# Designing a minibinder for a phage tail assembly protein

The target is a phage tail assembly protein from Pseudomonadota: MESHMQEHTWLRQQGDNVTITLSRPESFNGVKTNQLQLRAPTVRDMRGAQKLHPNDAEDRELALFASLAQVAPSDLEQLKLSDYHRLQEGYFRLVSDAGAEPTPVADTGAPAGE

The starting binder: SPASLSEAQRRALEEILRELKEAVERGRSTERLRRRFYEASREFLFGAGSADAEFRELFRRYESLVQ

Nothing here was measured experimentally; the structures and all effects on binding are computational predictions.

1. Y38V+R42Y+R56F is predicted to make the binder stick far less tightly, so the starting design remains the baseline. In the baseline, binder Y38 on helix 2 hydrogen-bonds to target E61 and lies against E61, Q88 and F92. A turn along, binder R42 forms salt bridges with target E58 and E61, while R56 on helix 3 pairs with target D97 and hydrogen-bonds to the V95 backbone. The variant has no reliable docked structure. Removing two positive charges and shrinking an interface aromatic could each be costly, but we cannot separate them.

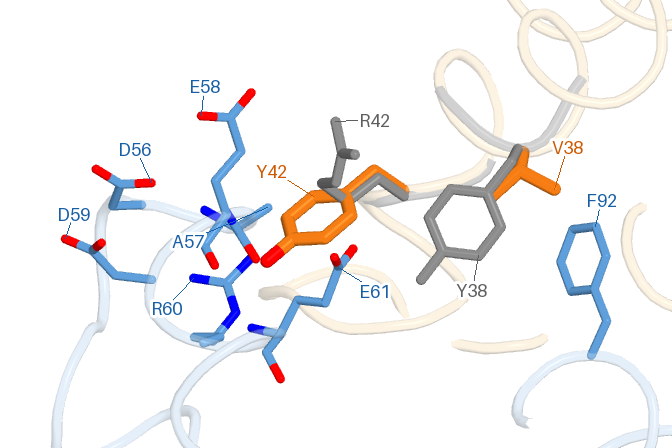
R42Y and Y38V overlaid on the baseline pose near target A57, E58, E61 and F92, with old side chains gray, new ones orange and target residues blue. Throughout, dashed lines are the polar contacts of just the one model drawn; the discussion ignores those that don't recur across predictions.

2. F37S+Y38F+R56W is very harmful to predicted binding and is dropped. Serine gives up the ring that binder F37 sets against target F92, phenylalanine at 38 lacks the hydroxyl for target E61, and tryptophan cannot replace the salt bridge to target D97. The model fails to place this binder with confidence, so these are inferences from the old contacts.

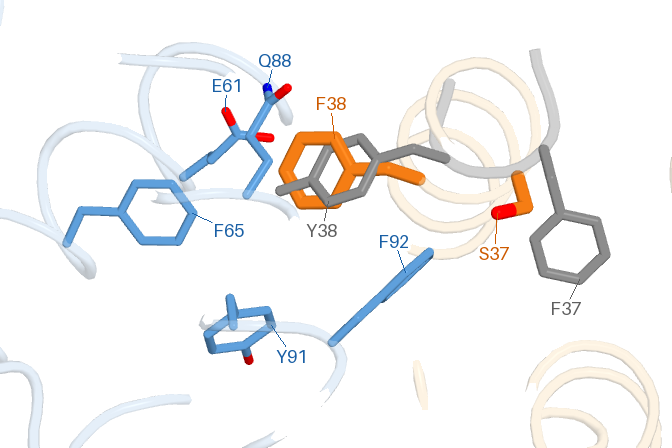
Y38F and F37S overlaid on the baseline pose, with target E61, Q88, Y91 and F92.

3. V66T: computed binding holds steady, and the baseline stays. Position 66 is near the end of the binder's helix 3, and neither valine nor the similarly shaped threonine makes a lasting contact with the target here.

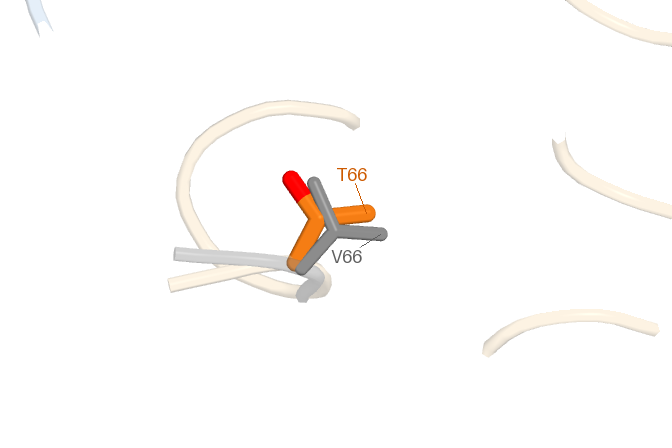
V66T with the old binder overlaid on the new pose, and no target residue near enough to draw.

4. S64R leaves the binder sticking about as tightly as before in the prediction, and is not kept. The target has several acidic residues that might welcome an arginine, but this site on the binder's helix 3 engages none of them consistently, before or after.

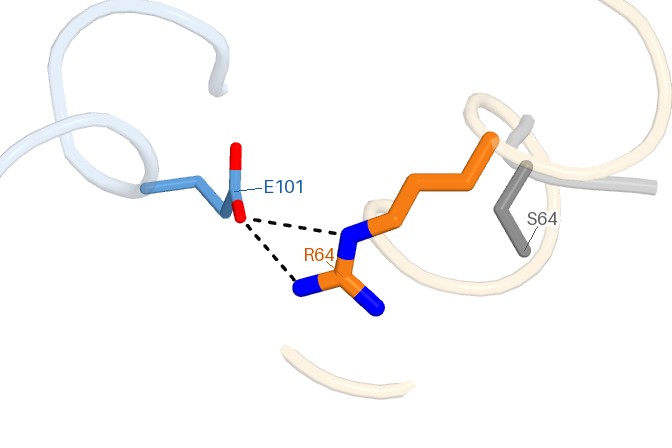
S64R, shown with target E101.

5. F44I+R56Q+F59L is predicted to be beneficial and becomes the baseline. Binder Q56 gives up the salt bridge to target D97, but hydrogen-bonds to the backbone of both V95 and D97, a job that suits an amide. Binder L59 covers the same target residues as the phenylalanine did, F92, V95 and S96, and position 44 has no persistent contact either way. Elsewhere, binder S41 now meets target F92, and Y62 rests against and hydrogen-bonds to target E89, while binder E63 loses touch with target S96. The smaller leucine may let the helices settle more closely around F92, though no one mutation can take the credit.

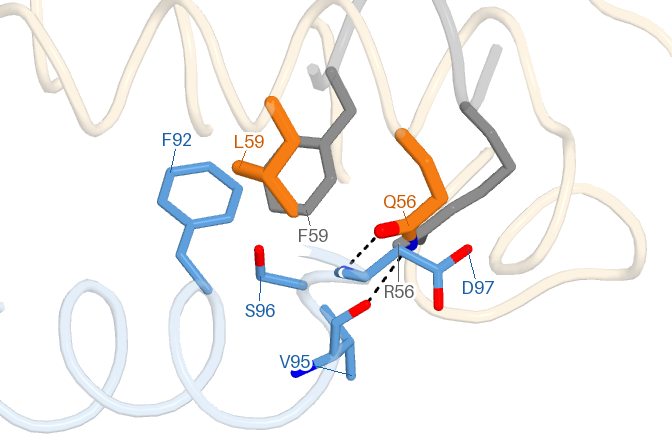
F59L and R56Q beside target F92, V95, S96 and D97.

6. R26E+F37W+Q56Y: predicted binding deteriorates sharply, no convincing complex emerges, and the baseline stands. Binder R26, on helix 1, had no regular contact with the target. The likelier trouble is that tryptophan at 37 crowds target F92, or that tyrosine at 56 cannot reproduce the glutamine's hydrogen bonds to the target backbone.

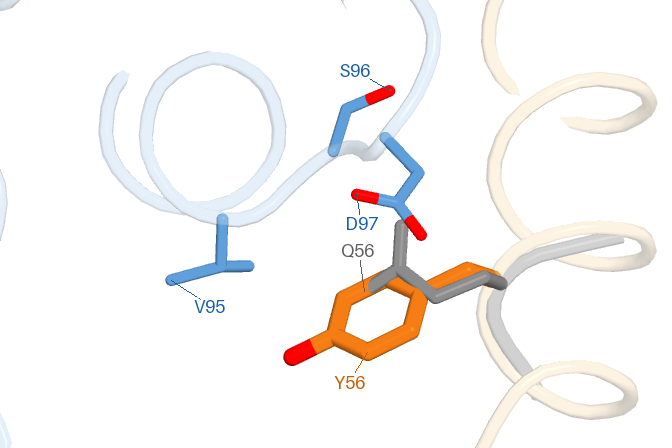
Q56Y overlaid on the baseline pose, next to target V95, S96 and D97.

7. Y38E+R42Q+E43F+L65G is expected to loosen the binder's grip greatly and is discarded. There is no dependable pose, but the charges look unfavorable: the variant puts a carboxylate beside target E61 while removing the arginine that paired with target E58 and E61. Binder E43 only grazed target A57 and R60. Binder L65 had no stable target contact, although glycine there could weaken helix 3.

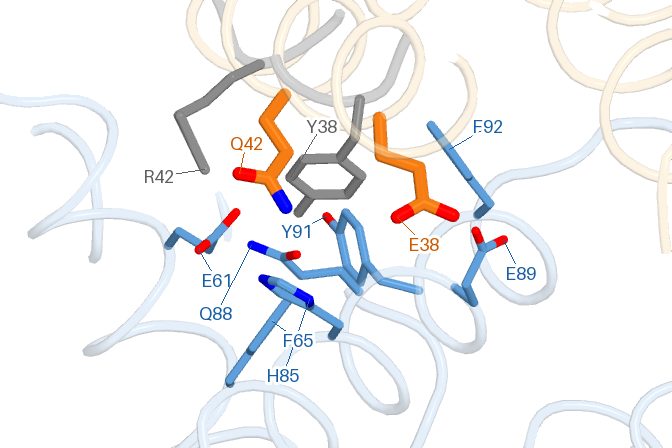
R42Q and Y38E overlaid on the baseline pose, with target E61, Q88, E89 and F92.

8. Y38W is strongly detrimental to modelled binding and is not kept. Here we can assign the effect to one position. The binder's tyrosine fits among target E61, Q88 and F92, and with tryptophan the docking becomes uncertain. The larger ring system may not fit that space, and it cannot offer E61 a hydrogen bond in the same geometry.

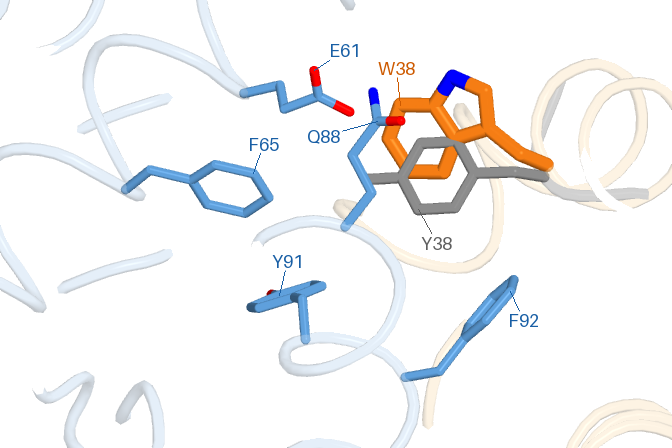
Y38W overlaid on the baseline pose among target E61, F65, Q88, Y91 and F92.

9. V66T, now on the baseline from variant 5: computed binding improves, and the mutation is carried forward. Binder V66 brushed target Q6, H8 and E89; threonine brushes only H8 and E89, and binder Q67 loses a hydrogen bond to target R93. These contacts do not explain the gain. The same mutation was neutral in variant 3, so its value appears to depend on the background.

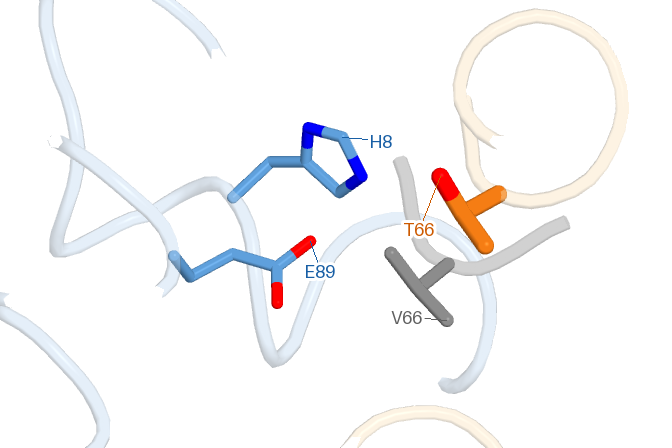
V66T near target H8 and E89.

10. Y38F is predicted to make the binder hold on far less tightly, so the baseline keeps its tyrosine. Only the hydroxyl is removed, yet the model can no longer settle on a bound pose. The natural inference is that the hydrogen bond to target E61 helps position the binder in this particular sequence.

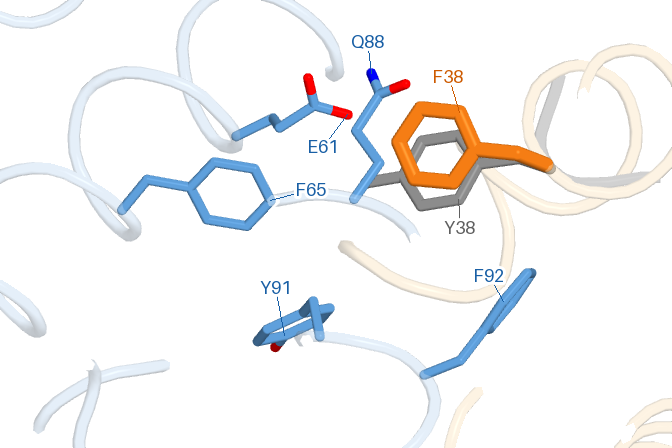
Y38F overlaid on the baseline pose, with target E61, Q88 and F92.

11. R35Q+G49E+R61E is harmful to predicted binding and is set aside. On helix 2, binder R35 lay against target H85, hydrogen-bonded to Q88 and formed a salt bridge with E89. Glutamine keeps only the H85 contact, adding a hydrogen bond to it. Binder positions 49, in a loop, and 61, on helix 3, have no sustained target contact before or after. Binder F46 shifts, however, losing its contact with target F65 and a backbone hydrogen bond with target R60, and gaining side-on contact with target M46 and R60. Replacing a flexible glycine could disturb the nearby loop, and all three mutations make the binder more negative against an acidic surface.

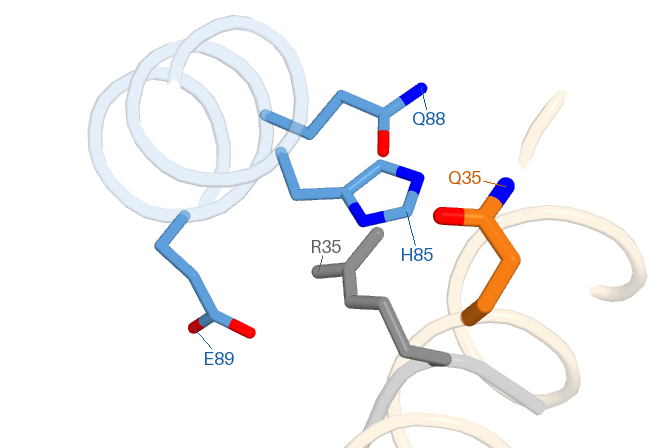
R35Q beside target H85, Q88 and E89.

12. R35Q alone: modelled binding is essentially unchanged, and the baseline stays. The binder again exchanges its links to target Q88 and E89 for a hydrogen bond to H85, apparently an even trade. The loss in variant 11 therefore probably involves G49E, R61E or their combination with R35Q.

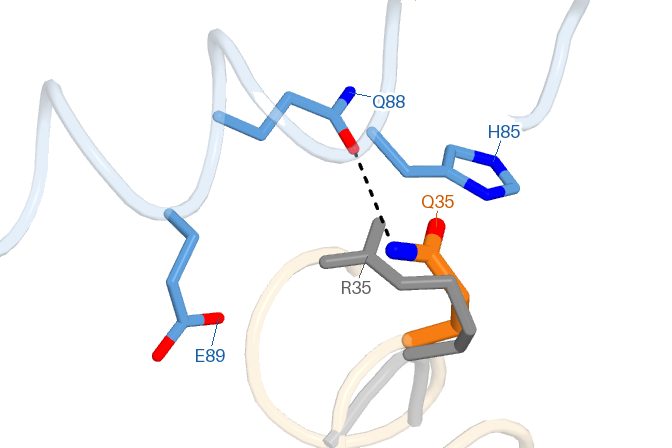
The single mutation R35Q, with target H85, Q88 and E89.

13. E43Q+R60G+Y62E+S64Y leaves the binder sticking much less tightly in the prediction, with no trustworthy pose, and is dropped. In this baseline, binder E43 forms a salt bridge with target R60, and the binder's own R60 forms one with target D97 while resting on A98. Neither can survive these mutations. Binder Y62, which covered target F92 and hydrogen-bonded to E89, becomes a carboxylate likely to repel E89. Position 64 was not engaging the target, so the other three mutations are the more plausible causes.

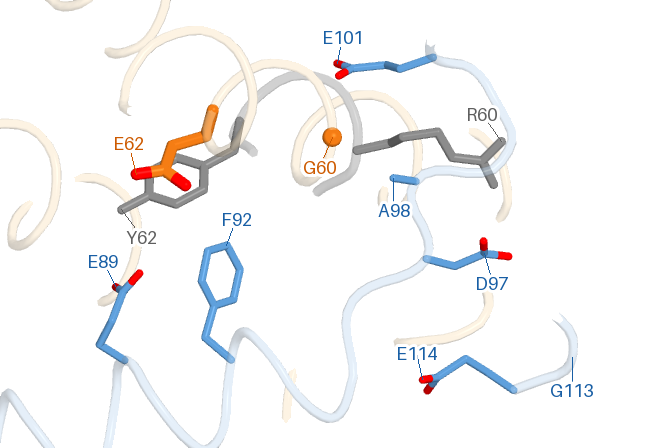
Y62E and R60G, with target E89, F92, D97 and A98.

14. Q56H+R60F+S64L is predicted to be very damaging and is not kept. This time there is a pose to inspect, and helix 3 has largely let go of the target's loop. Binder H56 only skims target V95, without the glutamine's backbone hydrogen bonds, and F60 loses both target D97 and A98. Position 64 stays out of contact, while binder L45 loses target Y91. Rings seem to be poor substitutes for flexible hydrogen-bond donors along this stretch, although neither change was tested alone.

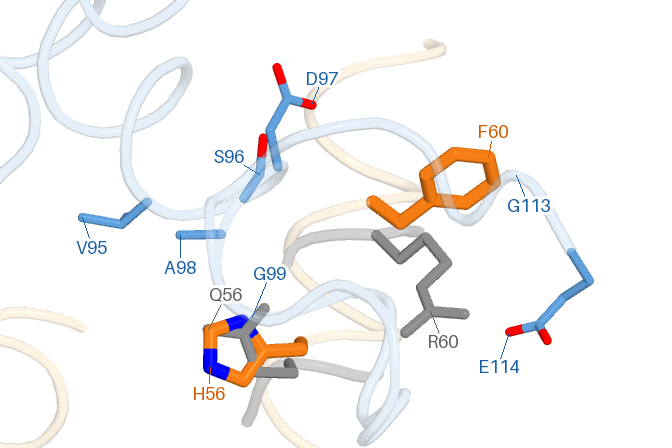
Q56H and R60F along target V95, S96, D97 and A98.

15. R34N+R42Y+Y62W+Q67R: computed binding falls far below the baseline, which is retained. The variant cannot be docked with any certainty. It removes the salt bridges from binder R34 to target E7 and E89, and from binder R42 to target E58 and E61. It also puts a bulkier ring where binder Y62 fitted against target E89 and F92, and a positive charge at the binder's terminus, close to target R93. Any of these could contribute.

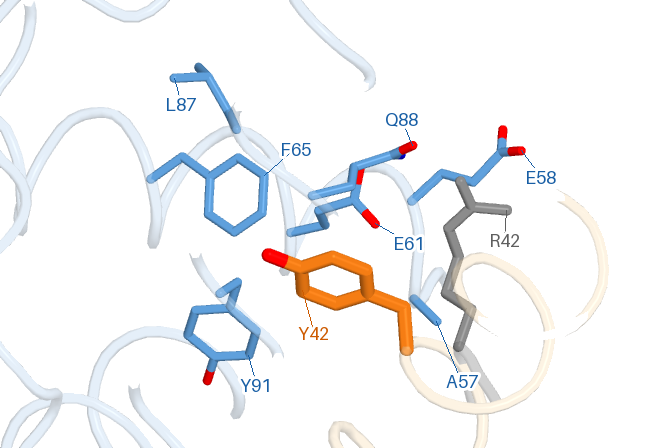
R42Y overlaid on the baseline pose near target A57, E58 and E61.

16. R35Q+Y38F+A48G+S64R is predicted to make the binder stick more tightly and becomes the baseline. Binder Q35 hydrogen-bonds to target H85 as it did before. F38 loses the hydrogen bond to target E61 but keeps its ring against E61, Q88 and F92, while loop residue G48 and helix 3 residue R64 make no enduring target contact. Y38F alone was very costly on this same baseline, so the hydroxyl is evidently dispensable in the right company. R35Q and S64R were each neutral when tried singly, and A48G was never isolated. A more flexible loop might help the ring seat itself, but the contacts do not account for the improvement.

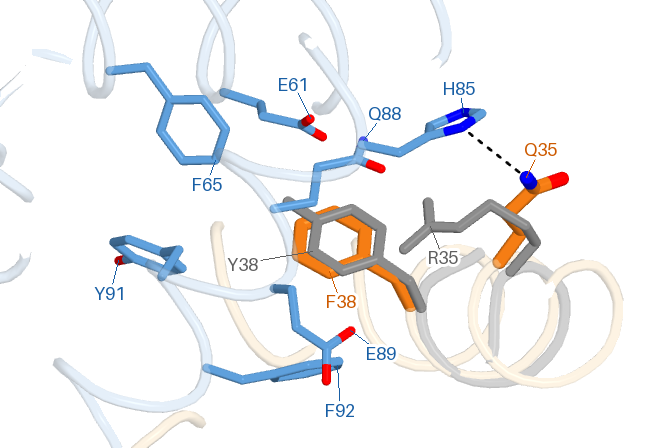
Y38F and R35Q, with target E61, H85, Q88, E89 and F92.

Variant 16 is the best design overall, with a confidently modelled interface and predicted binding far better than at the start. It carries R35Q+Y38F+F44I+A48G+R56Q+F59L+S64R+V66T.

The final sequence: SPASLSEAQRRALEEILRELKEAVERGRSTERLRQRFFEASREILFGGGSADAEFQELLRRYERLTQ

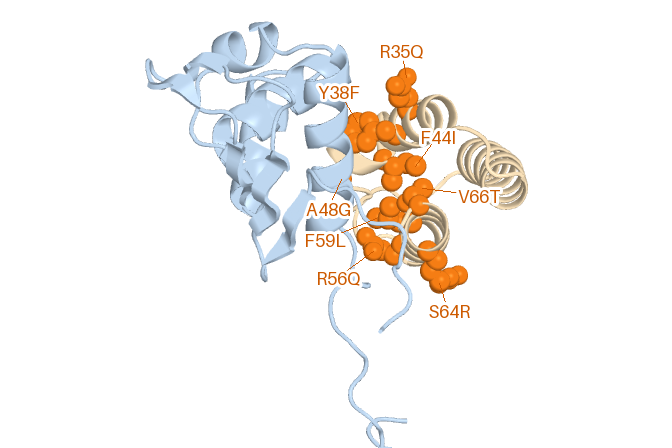
The final complex, with the target pale blue, the binder pale orange and side chains that differ from the start as orange spheres.

The predictions favor a binder that surrounds target F92 with closely fitting, mostly hydrophobic side chains, here F37, F38, S41, L45, L59 and Y62. Binder L45 and F46 extend that surface over target Y91, with F46 also reaching L64 and F65. Position 38 does best with a single aromatic ring: tyrosine, or phenylalanine in the final combination. Around this core, the models favor arginine at binder 42 for target E58 and E61, glutamine at 56 for the backbone of target V95 and D97, arginine at 60 for D97, and a tyrosine hydroxyl at 62 for target E89. Binder position 35, against target H85, accepts arginine or glutamine.

The predictions disfavor tryptophan at binder 38. With less certainty, since these mutations always came in groups, they also argue against rings at 56, replacing binder F37, R42, R60 or Y62, and adding negative charge near the target's acidic residues. As V66T and Y38F show, a mutation's predicted effect can change with the rest of the sequence, so it is worth retesting in each new background.